This lesson concerns a protein surface that asks for two things at once. The target is a phage protein, and the site offers a cluster of tyrosines and other greasy side chains ringed by charges of both signs. A binder has to bury the aromatics without leaving the charges unanswered. Our binder is an antibody Fv, a heavy and a light variable domain.

Everything here, structures and outcomes alike, comes from computation; nothing has been measured at the bench.

Target: MDRTRLANIAADITLKHFFTDNDVSVISRNFENGDYAVLIKHVDPRYEYGYEYMGIYNFNSVEVAKERHKIMLEVMAGERLIPDE

Starting antibody, heavy then light: VH: DVQLKQSGSSLVQPSQSLSVTCTVSGFSLSDYMIHWVRQSPGKGLEWLGVIFNPGIYDYNAAFISRLSITKDNSKSQVFFKMNSLQARDTAIYYCARAITSIIKKNGRSYWGQGTSVTVSS VL: DIQVTQTPSSLSASLGGKVTITCKTSQDRNTYFAWYQHKPGKGPRLLIHYNSYLQPGIPSRFSGSGSGRDYSFSISNLEPEDIATYYCLQSSQGPTFGGGTKLEIK

The two are predicted to dock like this:
Amino acid sequence: MDRTRLANIAADITLKHFFTDNDVSVISRNFENGDYAVLIKHVDPRYEYGYEYMGIYNFNSVEVAKERHKIMLEVMAGERLIPDE
Amino acid sequence: DVQLKQSGSSLVQPSQSLSVTCTVSGFSLSDYMIHWVRQSPGKGLEWLGVIFNPGIYDYNAAFISRLSITKDNSKSQVFFKMNSLQARDTAIYYCARAITSIIKKNGRSYWGQGTSVTVSS
Amino acid sequence: DIQVTQTPSSLSASLGGKVTITCKTSQDRNTYFAWYQHKPGKGPRLLIHYNSYLQPGIPSRFSGSGSGRDYSFSISNLEPEDIATYYCLQSSQGPTFGGGTKLEIK
């Protein structure tokens, strides 16, 4: 997946984060090995340990990135939890 | 199949460090948090901390000064280190992948086999 | 600092009987509990989470309930394989286990 697609996803998630009351944090990371990602952290007592993460990475396919982008927006809207698989 | 395999049991002298390696298979380590829990005779189960990715972790406040959890996604390995061990740290140490949703057909938490650690005086 | 008080610390019960284990939390809002079974030589096994949701493959003789600061877990029709230590876990404000309950069957 190219850098511009991931950057646009990160920008969209970050903008929409400001319009939710849910406990969701958006995290953009560059890793030492050259990988980069946008992540969410969702704090919710329905998780076994009280929170979960989901990420979209530079090495993910466009199909995976689109699916996870949709899931992240649904989590931010309070419509679902981060899935196990 | 999802598996978490831990490095073997150890005998540790007081004030020394513990290192445990958790090697995972059957899933992409980059996508999951790995938790560390111990079971001791005095306190039962205690949550120690969690790592999602390098630089993204949380530690139990009681252990934060002596705990280090790191990982290498390319090796599918998580590394647990705890410094300054004492007799009260004698326990079985576990790595685990927790379930993330209350409604899962296959929503099983996955645990390593445990690493028995004895701190001798 | 969240405290979870699990009672009793040990139980002795007969085959076919029923036992109940209780966890109280110092947390100031309703929370959600998970319940674990732990046997020597194995990792802990999740039985129930979100107070009452049975995990796949766990028999319906295991149940959980509670609200506010008081949460309970019951095993009915006790079987020999139920000999274990049971733990509650509260995840609000960071994960905190209860002290555990050793179950023995006479």

Numbering runs sequentially along each chain. On the target, strands supply Phe31, Leu39, Tyr51, Tyr53 and Tyr57, and loops supply Glu48, Tyr49, Asp84 and Glu85. Arg29 and Arg68 add positive charge. Heavy CDR2 covers much of the strand surface, heavy CDR3 lies along the loops, and the light chain meets Pro45 to Tyr49.

In each round, edits are made to the template, the best design so far. A set predicted to do better becomes the new template.

## Round 1: heavy M33G and I102V, light G94S

Heavy Met33, in CDR1, packs against target Tyr51, Glu52 and Tyr53. Heavy Ile102, in CDR3, rests on target Arg46. Light Gly94 has no steady contact.

Should these edits be made, recognition of the target is predicted to deteriorate, so the template stands. Gly33 touches nothing steadily, Val102 still covers Arg46, and Ser94 adds no contact. The likeliest reason is the missing side chain at 33, which uncovers two tyrosines.

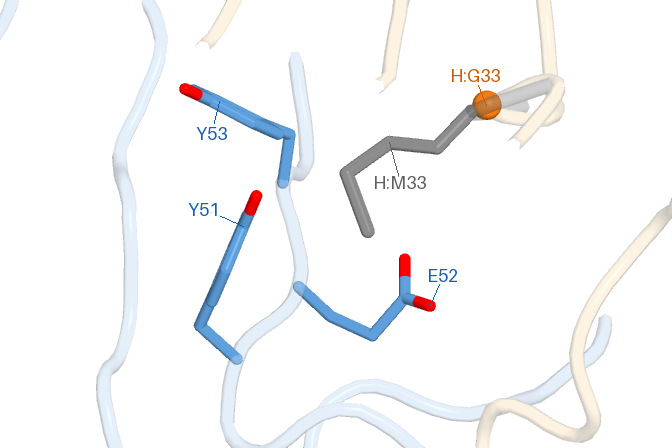
Heavy M33G with target Tyr51, Glu52 and Tyr53; the old side chain is gray, the new one orange and the target blue. Only one of the repeated predictions is pictured each time, with dashes for its possible hydrogen bonds; the discussion ignores those that don't recur across predictions.

## Round 2: heavy M33G and I99L

The glycine edit returns with a different partner. Met33 covers Tyr51, Glu52 and Tyr53 as before. Heavy Ile99, in CDR3, packs on target Glu48 and hydrogen-bonds to it through its backbone.

Relative to the template, this pair is predicted to weaken the association with the target, and it is not kept. Leu99 holds Glu48 by both packing and backbone, while Gly33 again leaves its patch bare. The loss of greasy cover at 33 is therefore the more plausible cause.

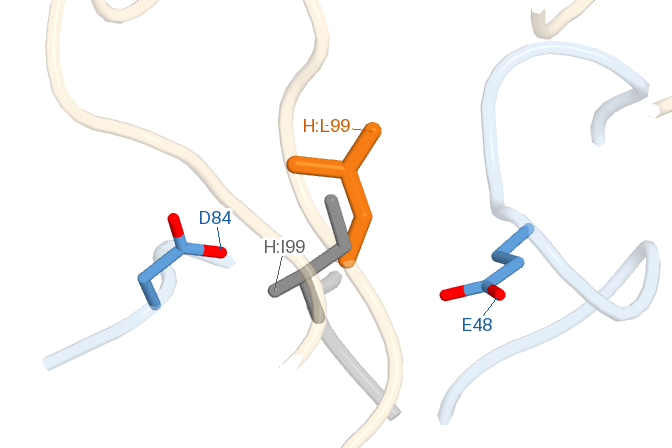
Heavy I99L beside target Glu48 and Asp84.

## Round 3: heavy D31T and G55A

Heavy Asp31, in CDR1, forms a salt bridge with target Arg68. Heavy Gly55, in CDR2, only grazes Arg29.

Where these edits are made, this binder's affinity is predicted to slip a long way, and the template is unchanged. Thr31 turns to Glu85, with a hydrogen bond and packing, and Ala55 packs on Arg29 and Phe31. Yet Arg68 loses its charged partner, and the backbone hydrogen bonds from heavy Ser30 to Tyr57 and from heavy Pro54 to Arg29 disappear. Losing the charge pair probably matters, though Ala55 may share the blame.

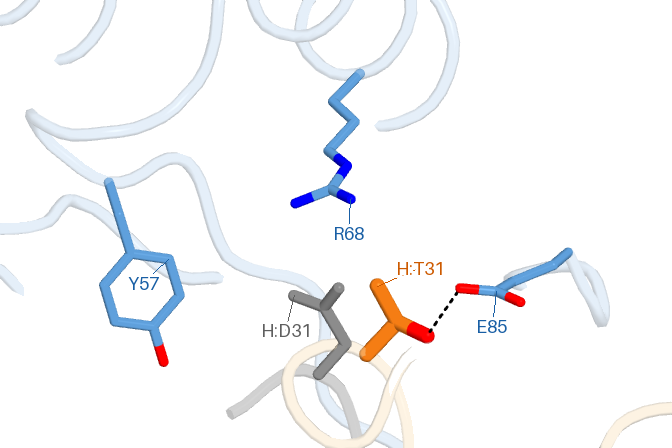
Heavy D31T with target Tyr57, Arg68 and Glu85.

## Round 4: heavy D31K, D58N and S101Q

Asp31 holds Arg68. Heavy Asp58, in CDR2, hydrogen-bonds to target Tyr51. Heavy Ser101, in CDR3, sits at the edge of Leu81.

Should all three edits be made, recognition of the target is predicted to deteriorate severely; the template stays. The model finds no dependable way to dock this variant, so there are no new contacts to read. One plausible contributor is Lys31, which would set positive charge against positive Arg68.

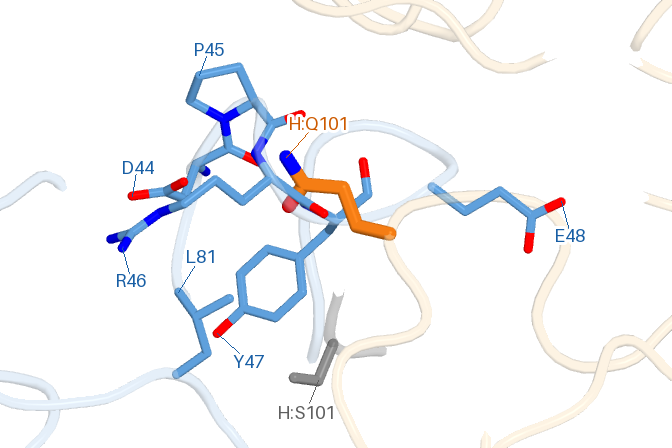
Heavy S101Q, laid onto the earlier design's pose, near target Asp44 to Glu48 and Leu81.

## Round 5: heavy F52W and I99L

Heavy Phe52, in CDR2, packs on target Leu39 and Tyr53. Ile99 keeps its packing and backbone hydrogen bond at Glu48.

Relative to the template, the pair is predicted to weaken the association with the target greatly, and it is dropped. Again the docking is too uncertain to give contacts. Tryptophan is larger than phenylalanine and may not fit the same space, but this round alone cannot separate the two edits.

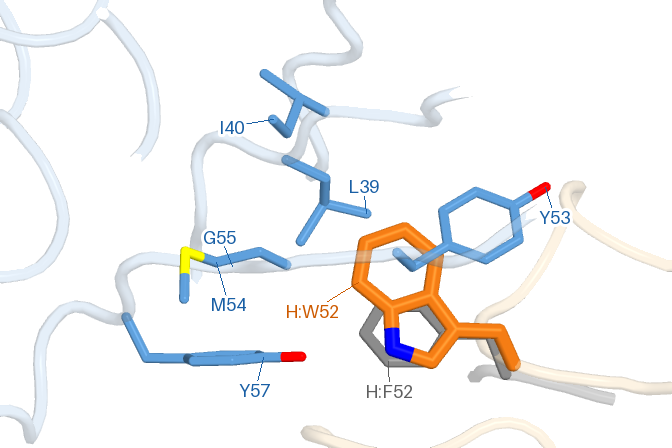
Heavy F52W, laid onto the earlier design's pose, with target Leu39, Ile40, Tyr53, Met54, Gly55 and Tyr57.

## Round 6: heavy S30T and I99L

Heavy Ser30, in CDR1, reaches target Tyr57 through a backbone hydrogen bond. Ile99 is again the residue at Glu48.

Where these edits are made, this binder's affinity is predicted to climb, and both enter the template. Thr30 now packs on Tyr57 in place of the hydrogen bond, and Leu99 keeps both contacts with Glu48. Heavy Thr100 gives up some contacts, with Tyr47 and Ile82. Threonine's extra methyl against an aromatic ring may help, but the credit belongs to the pair.

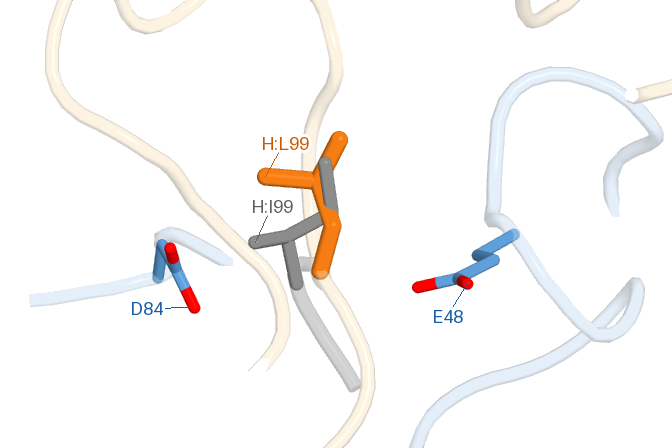
Heavy I99L beside target Glu48 and Asp84.

## Round 7: light L89M and S91G

Both residues sit in light CDR3 and pack on target Tyr49. The Ser91 side chain also hydrogen-bonds to the backbone of Glu48.

Should these edits be made, recognition of the target is predicted to continue essentially unaltered, so the template is kept. Met89 covers Tyr49 and now Glu48 too, whereas Gly91 has only marginal contact. The extra reach of methionine may offset the lost serine side chain.

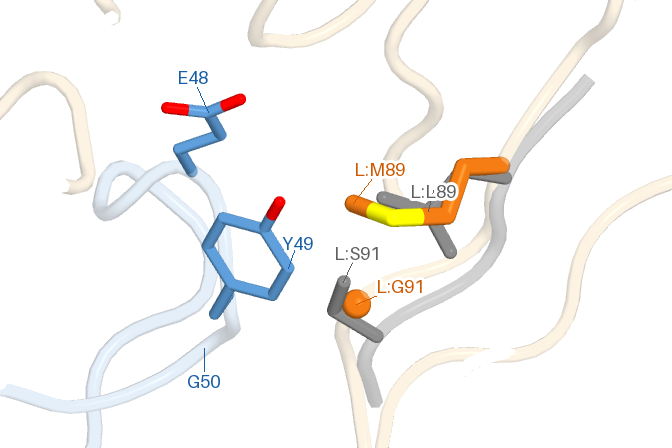
Light S91G and L89M with target Glu48, Tyr49 and Gly50.

## Round 8: heavy D58I and light H49N

In this template, Asp58 lies only at the fringe of Tyr51. Light His49, a framework residue, hydrogen-bonds through its side chain to the backbone of Arg46 and packs on Arg46 and Glu48.

Relative to the template, these edits are predicted to weaken the association with the target greatly, and they are discarded. No trustworthy docked arrangement emerges. Asparagine is smaller than histidine and may cover less here, while isoleucine removes the polar group at 58; the round cannot apportion the damage.

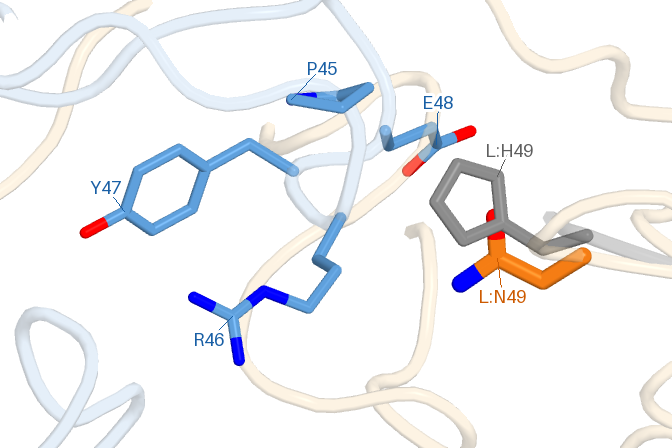
Light H49N, laid onto the earlier design's pose, with target Pro45 to Glu48.

## Round 9: heavy I102L and light Y32W

Ile102 packs on Arg46. Light Tyr32, in CDR1, packs on Pro45.

Where these edits are made, this binder's affinity is predicted to slip, and the template remains. Leu102 has little hold on Arg46. Trp32 covers Pro45 and Gly50, and heavy Lys104 even gains a salt bridge with Glu85. Those gains do not explain the decline; weaker cover of Arg46 is one possible cause.

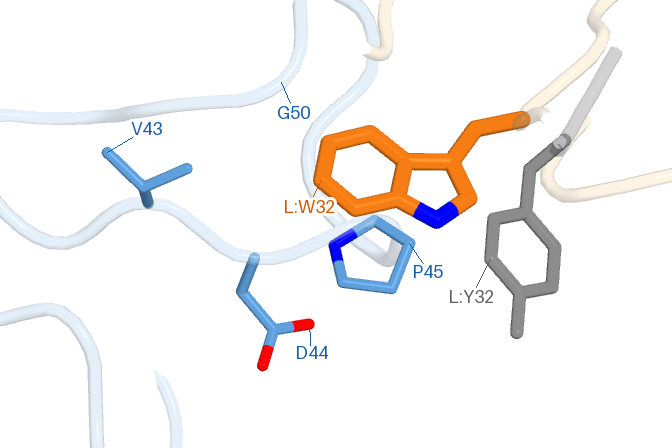
Light Y32W with target Val43, Asp44, Pro45 and Gly50.

## Round 10: heavy S28P and S101T, light Q55L

Heavy Ser28, in CDR1, and light Gln55, in CDR2, have no steady contact. Ser101 skirts Leu81, Ile82 and Asp84.

Should these edits be made, recognition of the target is predicted to improve, and all three are carried forward. Thr101 now packs on Leu81, as its added methyl might suggest. Pro28 and Leu55 still touch nothing steadily, so contacts cannot show what they contribute.

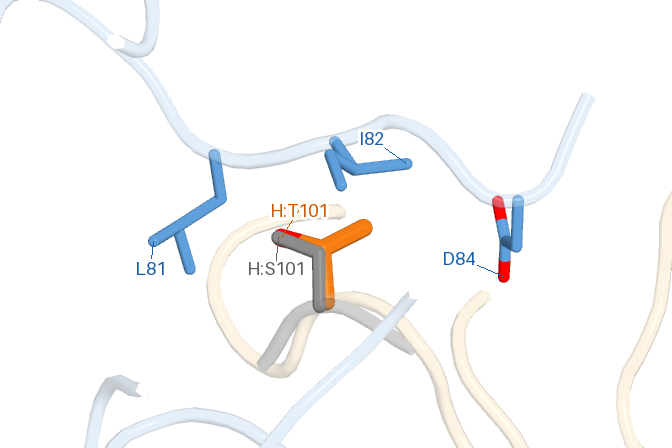
Heavy S101T with target Leu81, Ile82 and Asp84.

## Round 11: heavy D31E and L99R, light P95L

Asp31 pairs with Arg68. Leu99 packs on Glu48 and bonds to it through the backbone. Light Pro95, in CDR3, packs on Tyr49.

Relative to the template, this set is predicted to weaken the association with the target greatly, and it is rejected. Glu31 keeps the salt bridge and Leu95 keeps Tyr49. Arg99 leaves Glu48 for a salt bridge with Glu52, plus side-chain hydrogen bonds to the backbone of Tyr53 and Pro83. The big, charged side chain probably disturbs the loop's fit, since Asp58 also loses Tyr51.

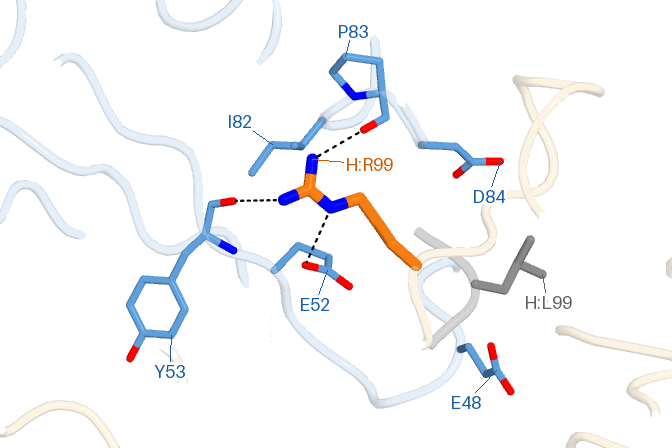
Heavy L99R with target Glu48, Glu52, Tyr53, Ile82, Pro83 and Asp84.

## Round 12: heavy L99V and I103T

Leu99 holds Glu48 as before. Heavy Ile103, also in CDR3, barely meets Arg46.

Where these edits are made, this binder's affinity is predicted to climb, and both join the template. Val99 keeps a backbone hydrogen bond to Glu48 but loses the packing, Thr103 has no steady contact, and Thr100 loses a hydrogen bond to the backbone of Asp84. The contacts shrink, so they do not explain the gain.

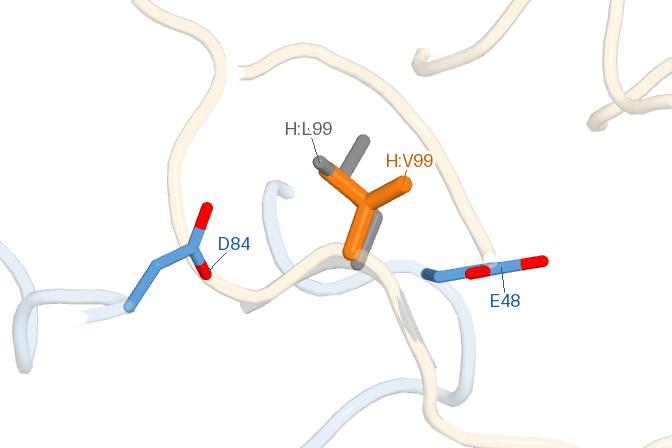
Heavy L99V with target Glu48 and Asp84.

## Round 13: heavy F52P and light Y32L

Phe52 packs on Leu39 and Tyr53, and light Tyr32 on Pro45.

Should these edits be made, recognition of the target is predicted to deteriorate severely; the template stays. Pro52 keeps Tyr53 but not Leu39, and Leu32 shifts from Pro45 to Arg46. Asp58 gains a salt bridge with Lys41, which does not rescue the design. Two aromatic rings are gone, and that lost surface is a reasonable suspect.

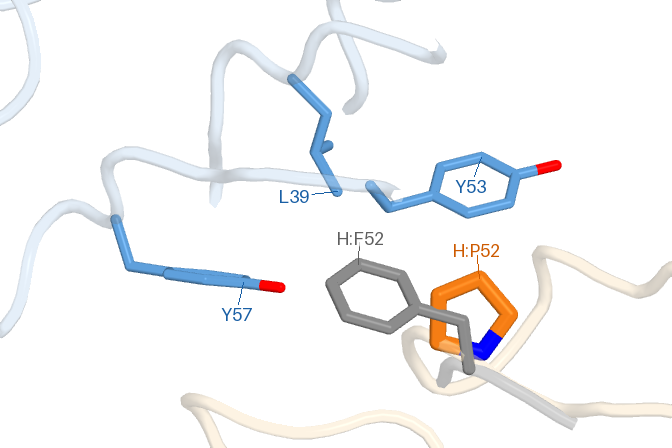
Heavy F52P with target Leu39, Tyr53 and Tyr57.

## Round 14: heavy F52W and N53S

Phe52 covers Leu39 and Tyr53. Its neighbor Asn53 packs on Phe31 and hydrogen-bonds to Tyr57.

Relative to the template, the pair is predicted to weaken the association with the target greatly, and it is set aside. Trp52 holds Tyr53 but loses Leu39. Ser53 still packs on Phe31 but no longer bonds to Tyr57, and Thr30 loses Tyr57 as well. The shorter serine may simply fall short of that tyrosine.

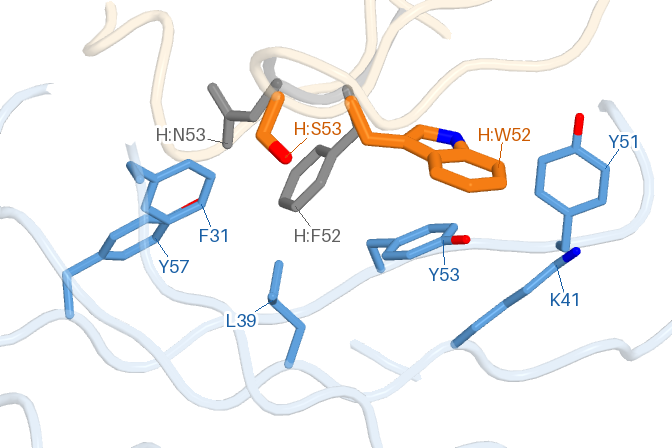
Heavy F52W and N53S with target Phe31, Leu39, Lys41, Tyr51, Tyr53 and Tyr57.

## Round 15: heavy V50F, light Y32R and L89V

Heavy Val50, in CDR2, just brushes Tyr51. Light Tyr32 packs on Pro45 and light Leu89 on Tyr49.

Where these edits are made, this binder's affinity is predicted to slip a long way, and the template holds. Phe50 packs on Tyr51 and Tyr53, and Arg32 stays on Pro45, but Val89 loses Tyr49 and Asp58 loses its bond to Tyr51. The bulk of Phe50 may crowd its surroundings, though three edits share the result.

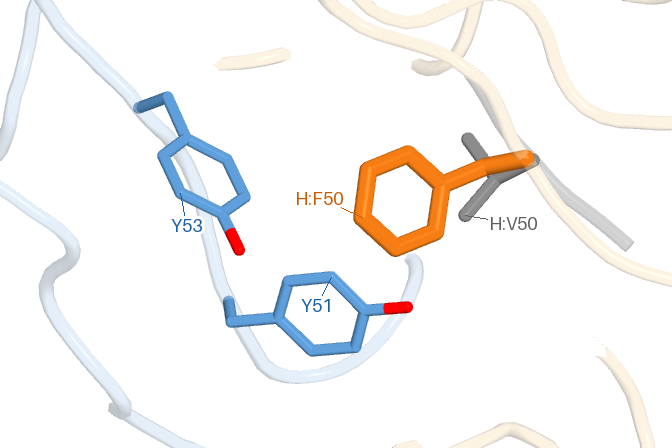
Heavy V50F with target Tyr51 and Tyr53.

## Round 16: heavy F52L and N106S, light S91D

Phe52 covers Leu39 and Tyr53. Heavy Asn106, in CDR3, hydrogen-bonds to Glu85. Light Ser91 packs on Tyr49 and bonds to the backbone of Glu48.

Should these edits be made, recognition of the target is predicted to deteriorate severely, and none is kept. Leu52 retains only Tyr53, Ser106 loses Glu85, and Asp91 switches its hydrogen bond to the backbone of Gly50. A negative charge placed near Glu48 is one likely cost among several.

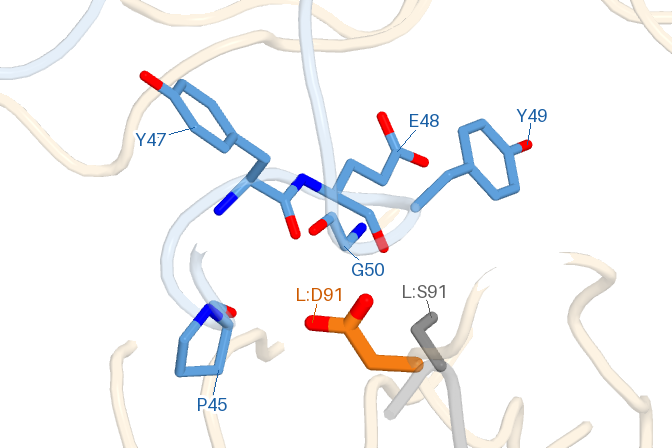
Light S91D with target Pro45, Tyr47, Glu48, Tyr49 and Gly50.

## Round 17: heavy G55I, T101S and N106F

Gly55 grazes Arg29, Thr101 hydrogen-bonds to Asp84 through its backbone, and Asn106 bonds to Glu85.

Relative to the template, this set is predicted to weaken the association with the target greatly, and it goes no further. Ile55 packs on Arg29 and Phe31, but hydrogen bonds from Asn53 to Tyr57, Pro54 to Arg29 and Asp58 to Tyr51 all vanish. Ser101 packs on Leu81 without its backbone bond, and Phe106 cannot hydrogen-bond to Glu85 through its side chain. Bulk at 55 may disrupt the polar contacts around it.

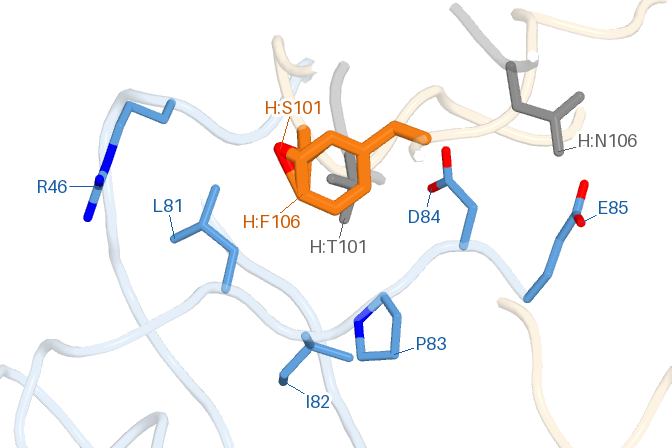
Heavy T101S and N106F with target Arg46 and Leu81 to Glu85.

## Round 18: heavy F52W and V99L

Phe52 packs on Leu39 and Tyr53, and Val99 holds Glu48 through its backbone.

Where these edits are made, this binder's affinity is predicted to slip a long way, and the template is retained. Trp52 covers Leu39, Tyr53 and Met54, and Leu99 regains its packing on Glu48, though Thr30 loses Tyr57. Contact alone does not explain the drop. Since Leu99 sat in an earlier template, Trp52 is the stronger suspect, perhaps because of its size.

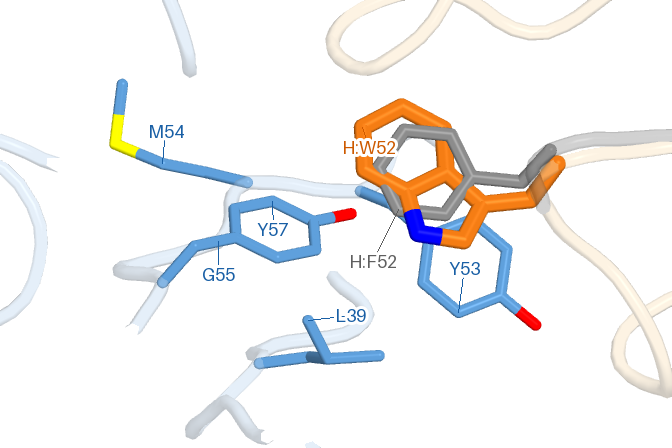
Heavy F52W with target Leu39, Tyr53, Met54, Gly55 and Tyr57.

## Where the design ends

The best design is the template left by round 12. It carries heavy S28P, S30T, I99V, S101T and I103T with light Q55L, and is predicted to bind far better than the start.

Final antibody, heavy then light: VH: DVQLKQSGSSLVQPSQSLSVTCTVSGFPLTDYMIHWVRQSPGKGLEWLGVIFNPGIYDYNAAFISRLSITKDNSKSQVFFKMNSLQARDTAIYYCARAVTTITKKNGRSYWGQGTSVTVSS VL: DIQVTQTPSSLSASLGGKVTITCKTSQDRNTYFAWYQHKPGKGPRLLIHYNSYLLPGIPSRFSGSGSGRDYSFSISNLEPEDIATYYCLQSSQGPTFGGGTKLEIK

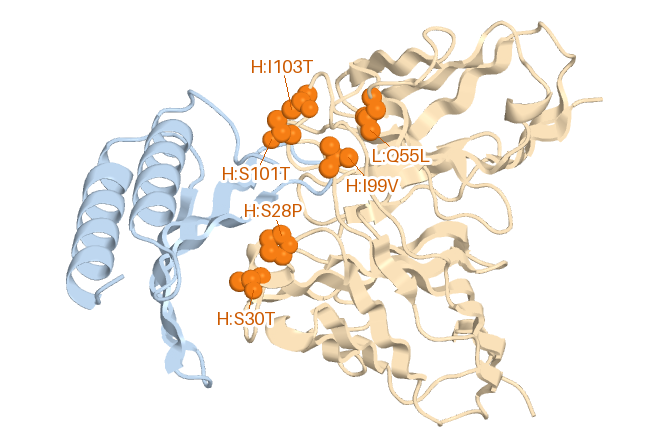
The whole final complex, target pale blue and binder pale orange, with the side chains that differ from the start as orange spheres.

## What this target wants from a binder

For the strand surface, the predictions favor mid-sized greasy side chains on the heavy chain: Met33 over Tyr51 and Tyr53, and Phe52 over Leu39 and Tyr53. Glycine at 33 does worse with two different partners. Tryptophan, proline and leucine at 52 all come out far worse, though never alone.

The charges want matching partners. Asp31 answers Arg68, and the sets with threonine or lysine there fare far worse. Glutamate keeps the salt bridge, but its company prevents a verdict. Asp58 to Tyr51, Asn53 to Tyr57 and Asn106 to Glu85 supply hydrogen bonds, and every set that replaces one of them is predicted to lose much ground.

In heavy CDR3, position 99 tolerates modest greasy residues beside Glu48, whereas the set with arginine fails badly. Small side chains suit the edges: threonine at 30 meets Tyr57, and threonine at 101 lies by Leu81 and Asp84. Both arrived in company, so their individual worth is unproven. Gly55 is best left alone, as alanine and isoleucine both appear in much poorer sets.

On the light chain, the predictions favor keeping Tyr32 on Pro45 and His49 at Arg46. Position 89 wants a greasy side chain long enough to reach Tyr49. At 91, the change to glycine is tolerated alongside methionine at 89, while aspartate appears only in a far weaker set.

The main things to avoid are like charges brought together, extra bulk at 50, 52 or 55, and the assumption that more contacts mean tighter predicted binding. Several crowded interfaces here rank far below a leaner one.